# Fitting a minibinder to a bacterial ImmA/IrrE metallo-endopeptidase

A phenylalanine on one of the target's strands is the landmark of this site: the starting binder lays a helix against its side chain and pairs a loop with its backbone. The target is a bacterial ImmA/IrrE family metallo-endopeptidase, and the binder has 75 residues. Every structure and outcome here comes from computer prediction, not from an assay.

Target: MKEYKSINIAAECIAERAYKDTNDELPSILSLIKWTEKNFNTKIRIAFGNLCGSGLVHSDPDTGGYKIWIKNSEPDFRQRFTLCHEIAHVVRNRGLRYGLYTGDIYSSWGEERFCHRFAAAFLMPKELFYYKWNVIRDSNIPFKKARLAKFFNVSGSTVDIRAKELKLI

Starting binder: MSEEEELERAKRIVGVKGNETEIEIITDAYRKRALEQNAKTSPIAREIKRLYREGKLSIQEAGDLLIENGLFKIN

Computed backbone of the complex, before any changes:
């Protein structure tokens, strides 16, 4: 069992493992759910509807696992990111039980940093993002950020954040 | 949007094609179950439940108050 000392390293490594283990060409949220259930021996149920916030997750007494709630009045790309963020809470909570983490990841601030980085890293896997970034950078096509955002089905601001995370800008 | 249309959209967001995972739409039945469960352990939820039973809150309003008070968060 690996032990991670950095929030960012943990989020990147575990998201990369999930993506590679599912062996999808493009990241799949369903595959992430199934990977999480298997890898951490748990169950995830999901509900969509009107909520105050974008999403939340809590213990599910009916299954002994987790219930994720997603606000369905937001755009699809936002709901996708929020869902991955909420799944990351499950990954972090279970990883704590299995001794995967040390340091600041135990704080509430560290938890939210982990979850945001995990969601970004899963939806925009590092190697695939480098590949598409280089192809688009070397092309003469317009609207490069919008094309990346469409490819990954995320917002343009999310693409910008990922590029910064990967030191491409 | 109908409940069925909301479910189909949710399935598309997750990528569900069959019954690979459980997806539900938040309904009044869900709100009622959450209210009952949280009232067992939370004085705030018990007060919300009392107001609901007295007809002073709709079940949707009760559900929103549970969310606003963080009664759906992981412990």

That phenylalanine is the target's F48, with L30 and I46 nearby and W69 on another strand. Each variant is compared with the baseline, the best design so far.

## V14A + E22D

As far as predicted binding goes, V14A + E22D is strongly detrimental. In the baseline, V14 ends the binder's first helix and rests on target L30, I46 and F48, while E22 lies against target R45 and pairs with the I46 backbone. Both side chains get shorter, which could weaken this packing, but the variant has no reliable pose to inspect.

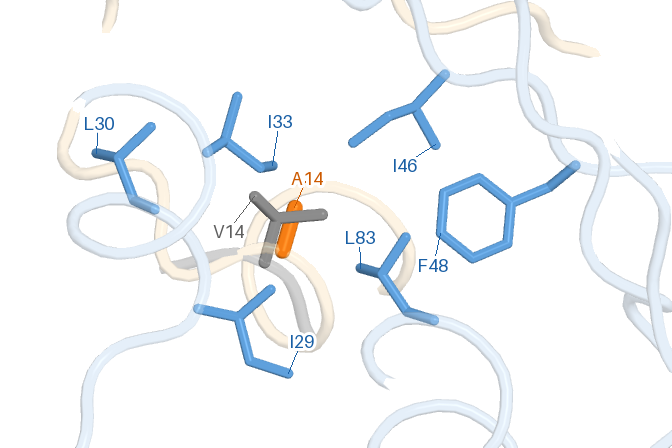
V14A near target L30, I46 and F48, with the old side chain gray, the new one orange and target residues blue. Dashes in these pictures mark polar contacts in a single prediction; the discussion ignores those that don't recur across predictions.

## V14M + I25W

Against the target, V14M + I25W makes for a much worse predicted binder. Binder I25 only grazes target F48 in the baseline. Both replacements are larger and may crowd the site, though again no trustworthy pose emerges. Neither V14 edit is tested alone, so the case for valine is only suggestive.

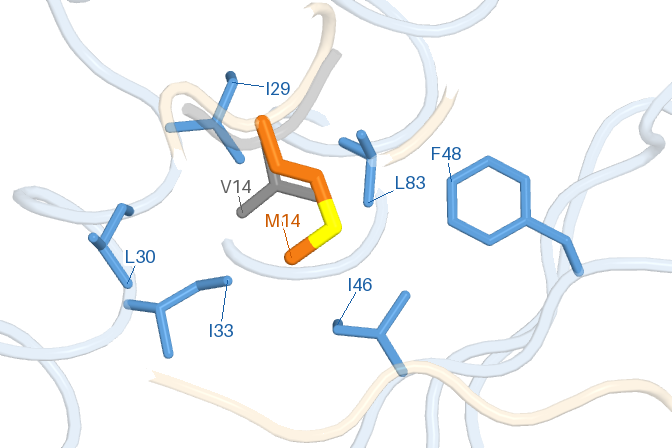
V14M near target L30, I46 and F48.

## E20D + T21D

With E20D + T21D, the binder's modelled affinity holds steady. Binder E20 gives up its contacts with target L30 and K34, and T21's faint contacts disappear. Farther along the loop, binder E22 gains a salt bridge to target K43, which may compensate.

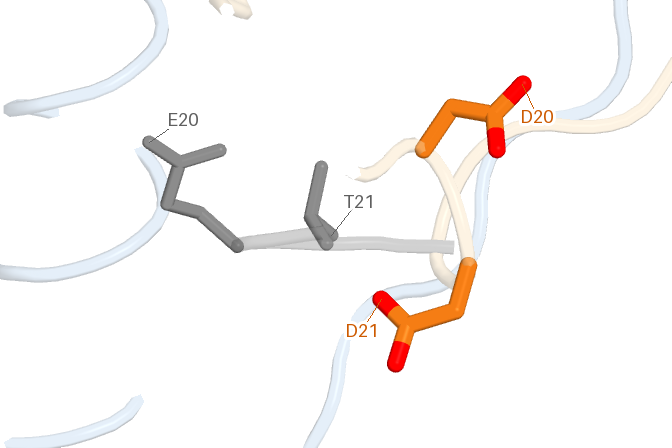
E20D and T21D, with the earlier binder overlaid on the new pose and no target residue near enough to draw.

## T21Y + N38L

The binder bearing T21Y + N38L is predicted to outperform the baseline, and replaces it. Where threonine only brushed the target, Y21 packs against L30, I33 and I46 and hydrogen bonds to the I44 backbone. Tyrosine suits such a spot, with a ring for the greasy side chains and a hydroxyl for the strand. In the binder's second helix, L38 newly reaches target H58, so either edit may contribute.

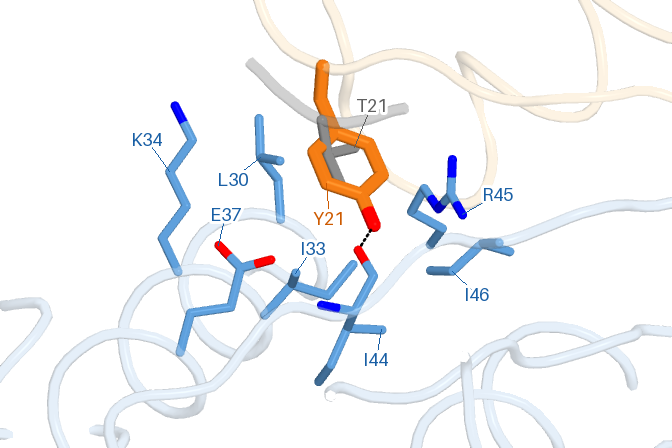
T21Y beside target L30, I33, I44 and I46.

## E6F

Compared with the baseline, the binder carrying E6F shows no real change in predicted affinity. This first-helix position trades a hydrogen bond to target N72 for packing on F48 and N72. Binder R9 gains a bond to target Q79 while I13 loses target R80, and the exchanges appear to cancel. E6 stays.

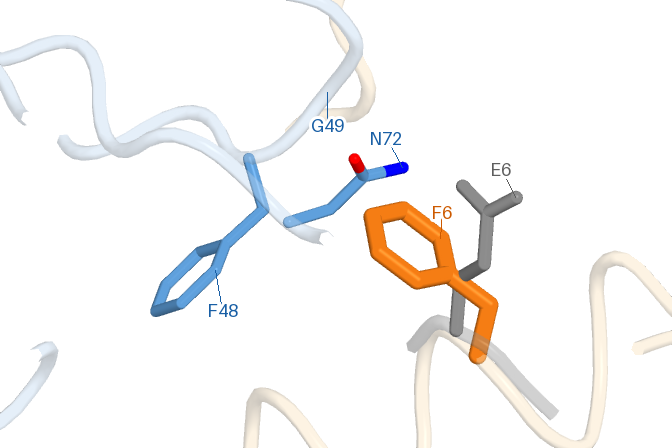
E6F near target F48, G49 and N72.

## I23V

For modelled binding, I23V is beneficial, and it joins the baseline. Both isoleucine and valine touch target F48 from the binder's loop, and the variant actually loses the contacts of binder E6 with target N72 and binder I26 with target L51. The contacts don't explain this gain.

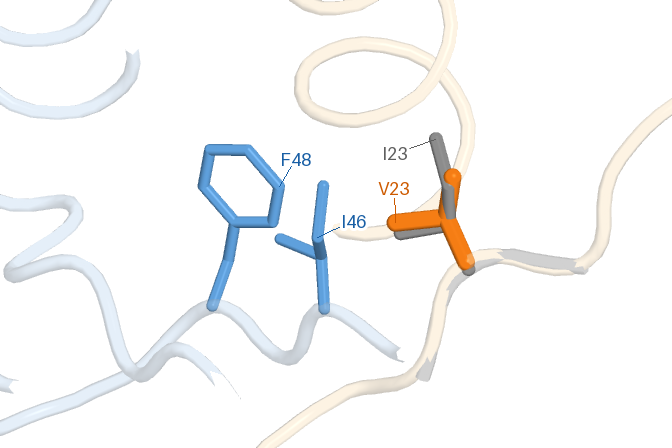
I23V next to target I46 and F48.

## E20D + N75S

E20D + N75S makes for an essentially unchanged binder in the prediction. Position 20 swaps packing on target L30 for a backbone hydrogen bond to K34. At the binder's C-terminus, serine keeps asparagine's backbone bond to target N93. Neither edit is kept from this variant.

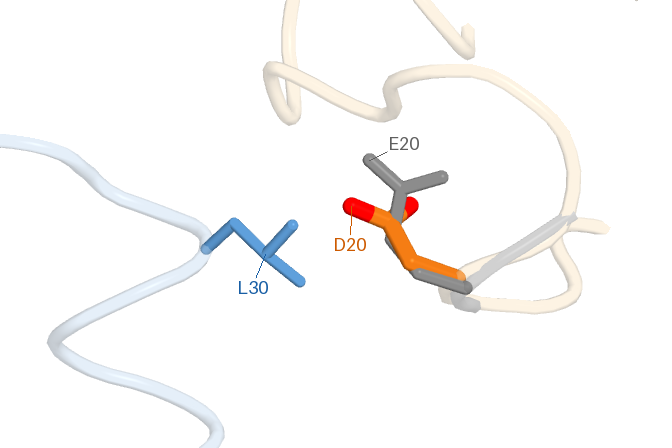
E20D near target L30.

## I26A + D64Q

Modified by I26A + D64Q, the binder sees its computed affinity fall sharply. Binder I26 covers target A47, F48, G49 and W69. Alanine keeps the backbone pairing with F48 but packs only on W69, and binder Y30 and R31 lose that tryptophan too. In the fourth helix, Q64 loosens the contact D64 had with target C52. Lost hydrophobic cover at 26 is a plausible cause, though it isn't isolated.

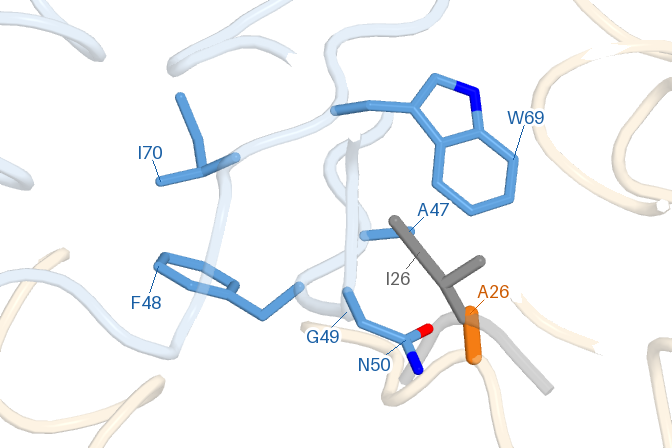
I26A beside target A47, F48, G49 and W69.

## Y30L + N75S

The binder with Y30L + N75S is expected to beat the baseline, and both edits carry forward. Leucine in the second helix keeps tyrosine's contact with target W69 and drops A47. S75 moves from target N93 to S59, bonding through both backbone and side chain. Binder K73 also pairs with the S59 backbone, and salt bridges form from binder R33 to target D62 and from binder E24 to target K67.

N75S did not reach S59 when paired with E20D, so the smaller residue at 30 may help the tail settle there.

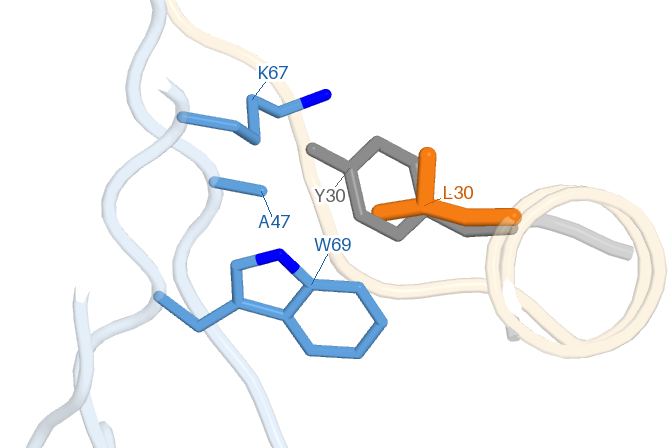
Y30L near target A47, K67 and W69.

## L71F

Relative to the baseline, L71F brings a large loss of predicted affinity. Neither residue at this tail position makes lasting contact with the target. Yet binder F72 comes off target W69, and K73 and S75 lose their backbone bonds to target S59. The ring probably alters how the tail sits against the binder itself, displacing the neighbors that do touch the target.

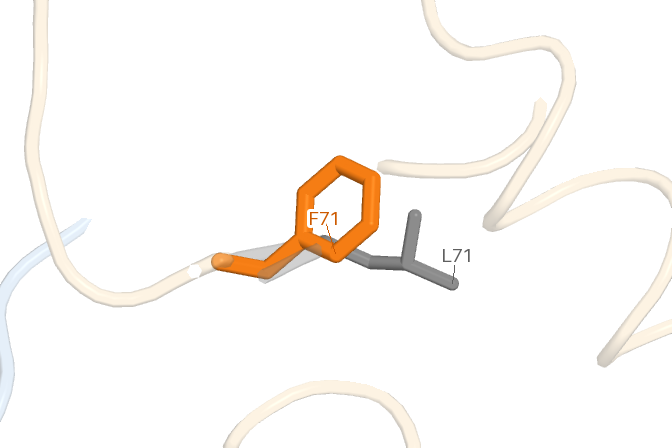
L71F, with no target residue close enough to be shown.

## F72A

As far as computed binding goes, F72A is detrimental. Binder F72 spans target L56, H58 and W69, whereas alanine reaches only L56. The tail's bonds to target S59 also vanish, and a contact between binder L38 and target H58 does not make up the difference. The ring seems both to cover this surface and to position the tail.

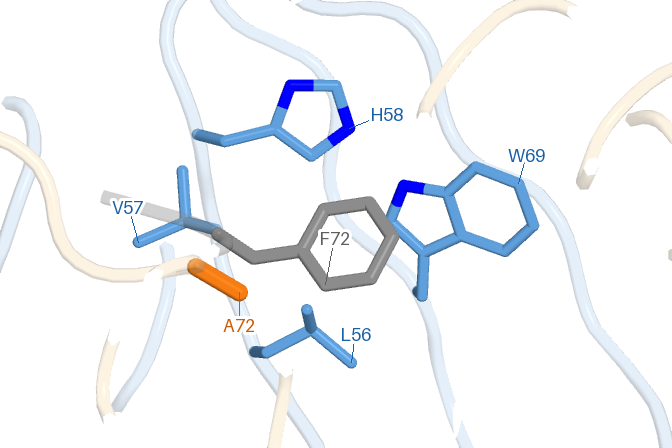
F72A near target L56, H58 and W69.

## Q37L + I74M

Q37L + I74M makes for a far weaker binder in the model. In the second helix, leucine keeps Q37's packing on target P61 but cannot hydrogen bond to D62. Binder I74 nestles among target V57, H58, Y66, H89 and N93, while M74 here just skims H89. The tail also loses its backbone bonds to S59. This variant alone cannot say which edit dislodges it.

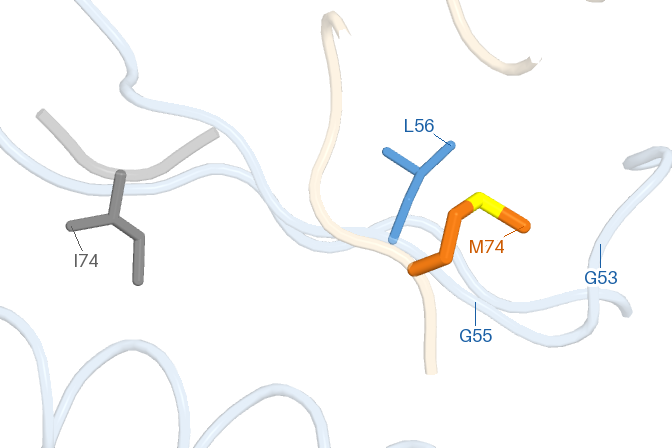
I74M with target G53, G55 and L56, the earlier binder overlaid on the new pose.

## R31E

With R31E, the binder's predicted affinity drops steeply. From the second helix, R31 hydrogen bonds to the backbone of target N50. Glutamate instead meets L51 and C52, and the pose shifts, pulling binder I26 off target A47, F48 and G49. Arginine can donate to a backbone carbonyl and glutamate cannot, so R31 may help keep the binder in register.

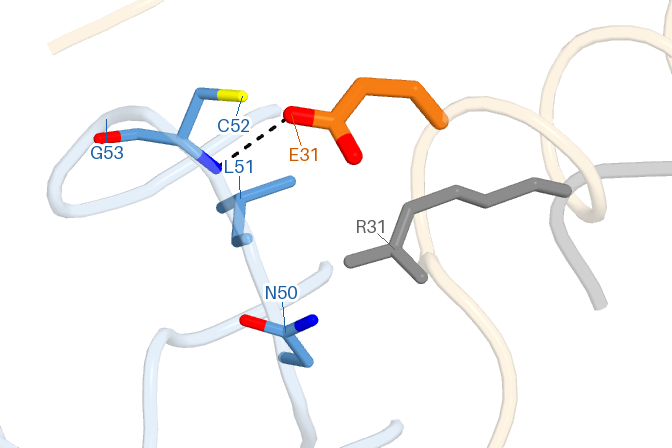
R31E near target N50, L51 and C52, the earlier binder overlaid on the new pose.

## R31M + I74L

The binder bearing R31M + I74L is predicted to underperform the baseline by a wide margin. M31 leans on target W69 instead of bonding to N50, while L74 keeps the same partners as isoleucine. Binder R33 loses target D62, and S75 loses target S59. Given the R31E result, suspicion falls on removing the arginine, although I74L is not cleared.

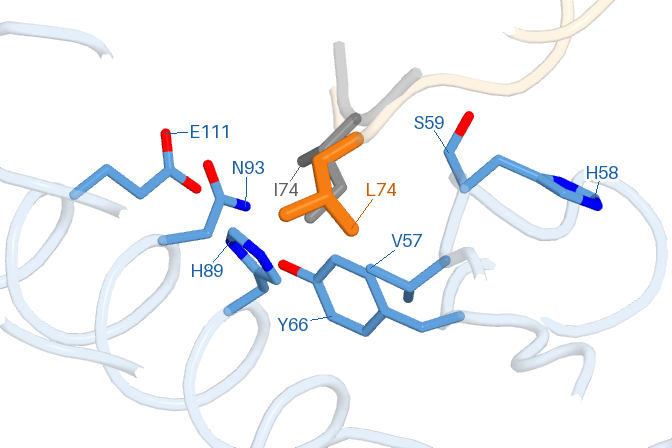
I74L among target V57, H58, Y66, H89 and N93.

## I74M

Against the baseline, I74M alone shows no appreciable change in modelled affinity, and I74 is retained. Methionine occupies the same pocket and adds target V90. Binder S75 gains a bond to target R97, while F72 slips off target W69. Since methionine is tolerated, the Q37L + I74M loss probably stems from Q37L or from the combination.

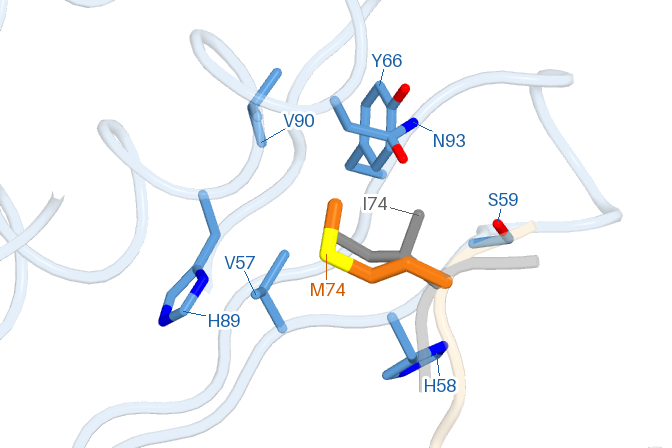
I74M among target V57, H58, Y66, H89, V90 and N93.

## Q37I + S75H

For predicted binding, Q37I + S75H is detrimental. Like leucine, I37 touches target P61 but offers D62 no hydrogen bond. Binder H75 leaves target S59 and only brushes N93 and R97, while K73 unpairs from S59 and F72 loses W69. Both edits remove polar contacts, so either could be responsible.

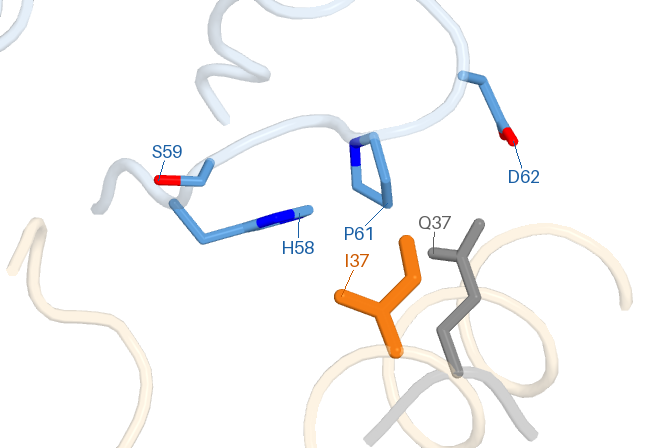
Q37I near target P61 and D62.

## F72L + I74F

F72L + I74F makes for a much poorer predicted binder. Binder L72 holds target L56 and H58 but misses W69, and F74 stays in the pocket but loses H58. The bonds to target S59 disappear as well. Moving the aromatic bulk along the tail appears to spoil its fit, even though both positions remain hydrophobic.

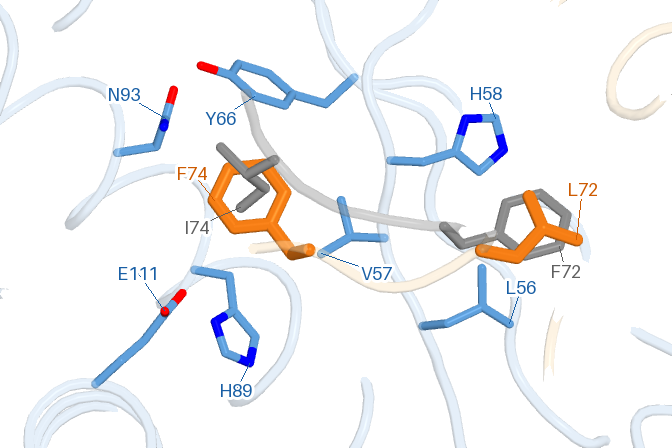
I74F and F72L near target L56, V57, H58, Y66 and H89, the earlier binder overlaid on the new pose.

## What the predictions favor

The best design carries T21Y + I23V + Y30L + N38L + N75S. It is predicted to bind far better than the start, with a confidently modelled interface.

Final binder: MSEEEELERAKRIVGVKGNEYEVEIITDALRKRALEQLAKTSPIAREIKRLYREGKLSIQEAGDLLIENGLFKIS

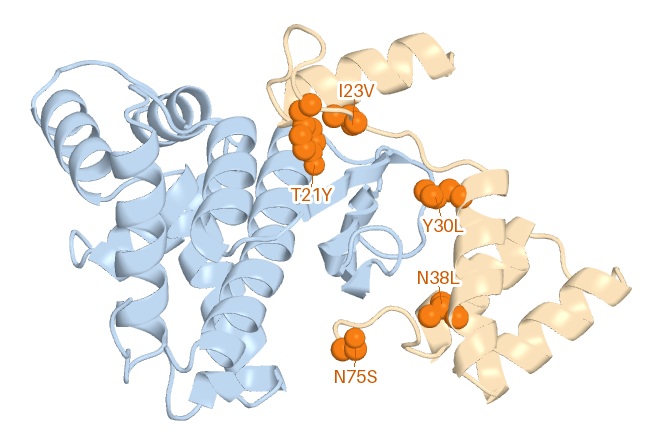
The final complex, target pale blue and binder pale orange, with side chains that differ from the start as orange spheres.

Around target L30, I46 and F48, the predictions favor hydrophobic cover from binder I13, V14, Y21, V23 and I26, with E24 and I26 pairing along the target's strand. Valine beats isoleucine at 23, while positions 6 and 20 look forgiving.

In the second helix, they favor leucine at 30 against target W69, alongside polar side chains: R31 for the target's N50 backbone, and R33 and Q37 for its D62.

In the tail, they favor L71 as support, an aromatic ring at 72 over target L56, H58 and W69, isoleucine or methionine at 74, and a small serine at 75 so that K73 and S75 can bond to target S59.

Avoid an acid at 31, a ring at 71 and alanine at 72. Be wary of resizing V14, shrinking I26 or making 31 or 37 hydrophobic, although that evidence comes from paired edits. Also watch the S59 hydrogen bonds: once they have formed, every variant that breaks them is predicted to bind less well.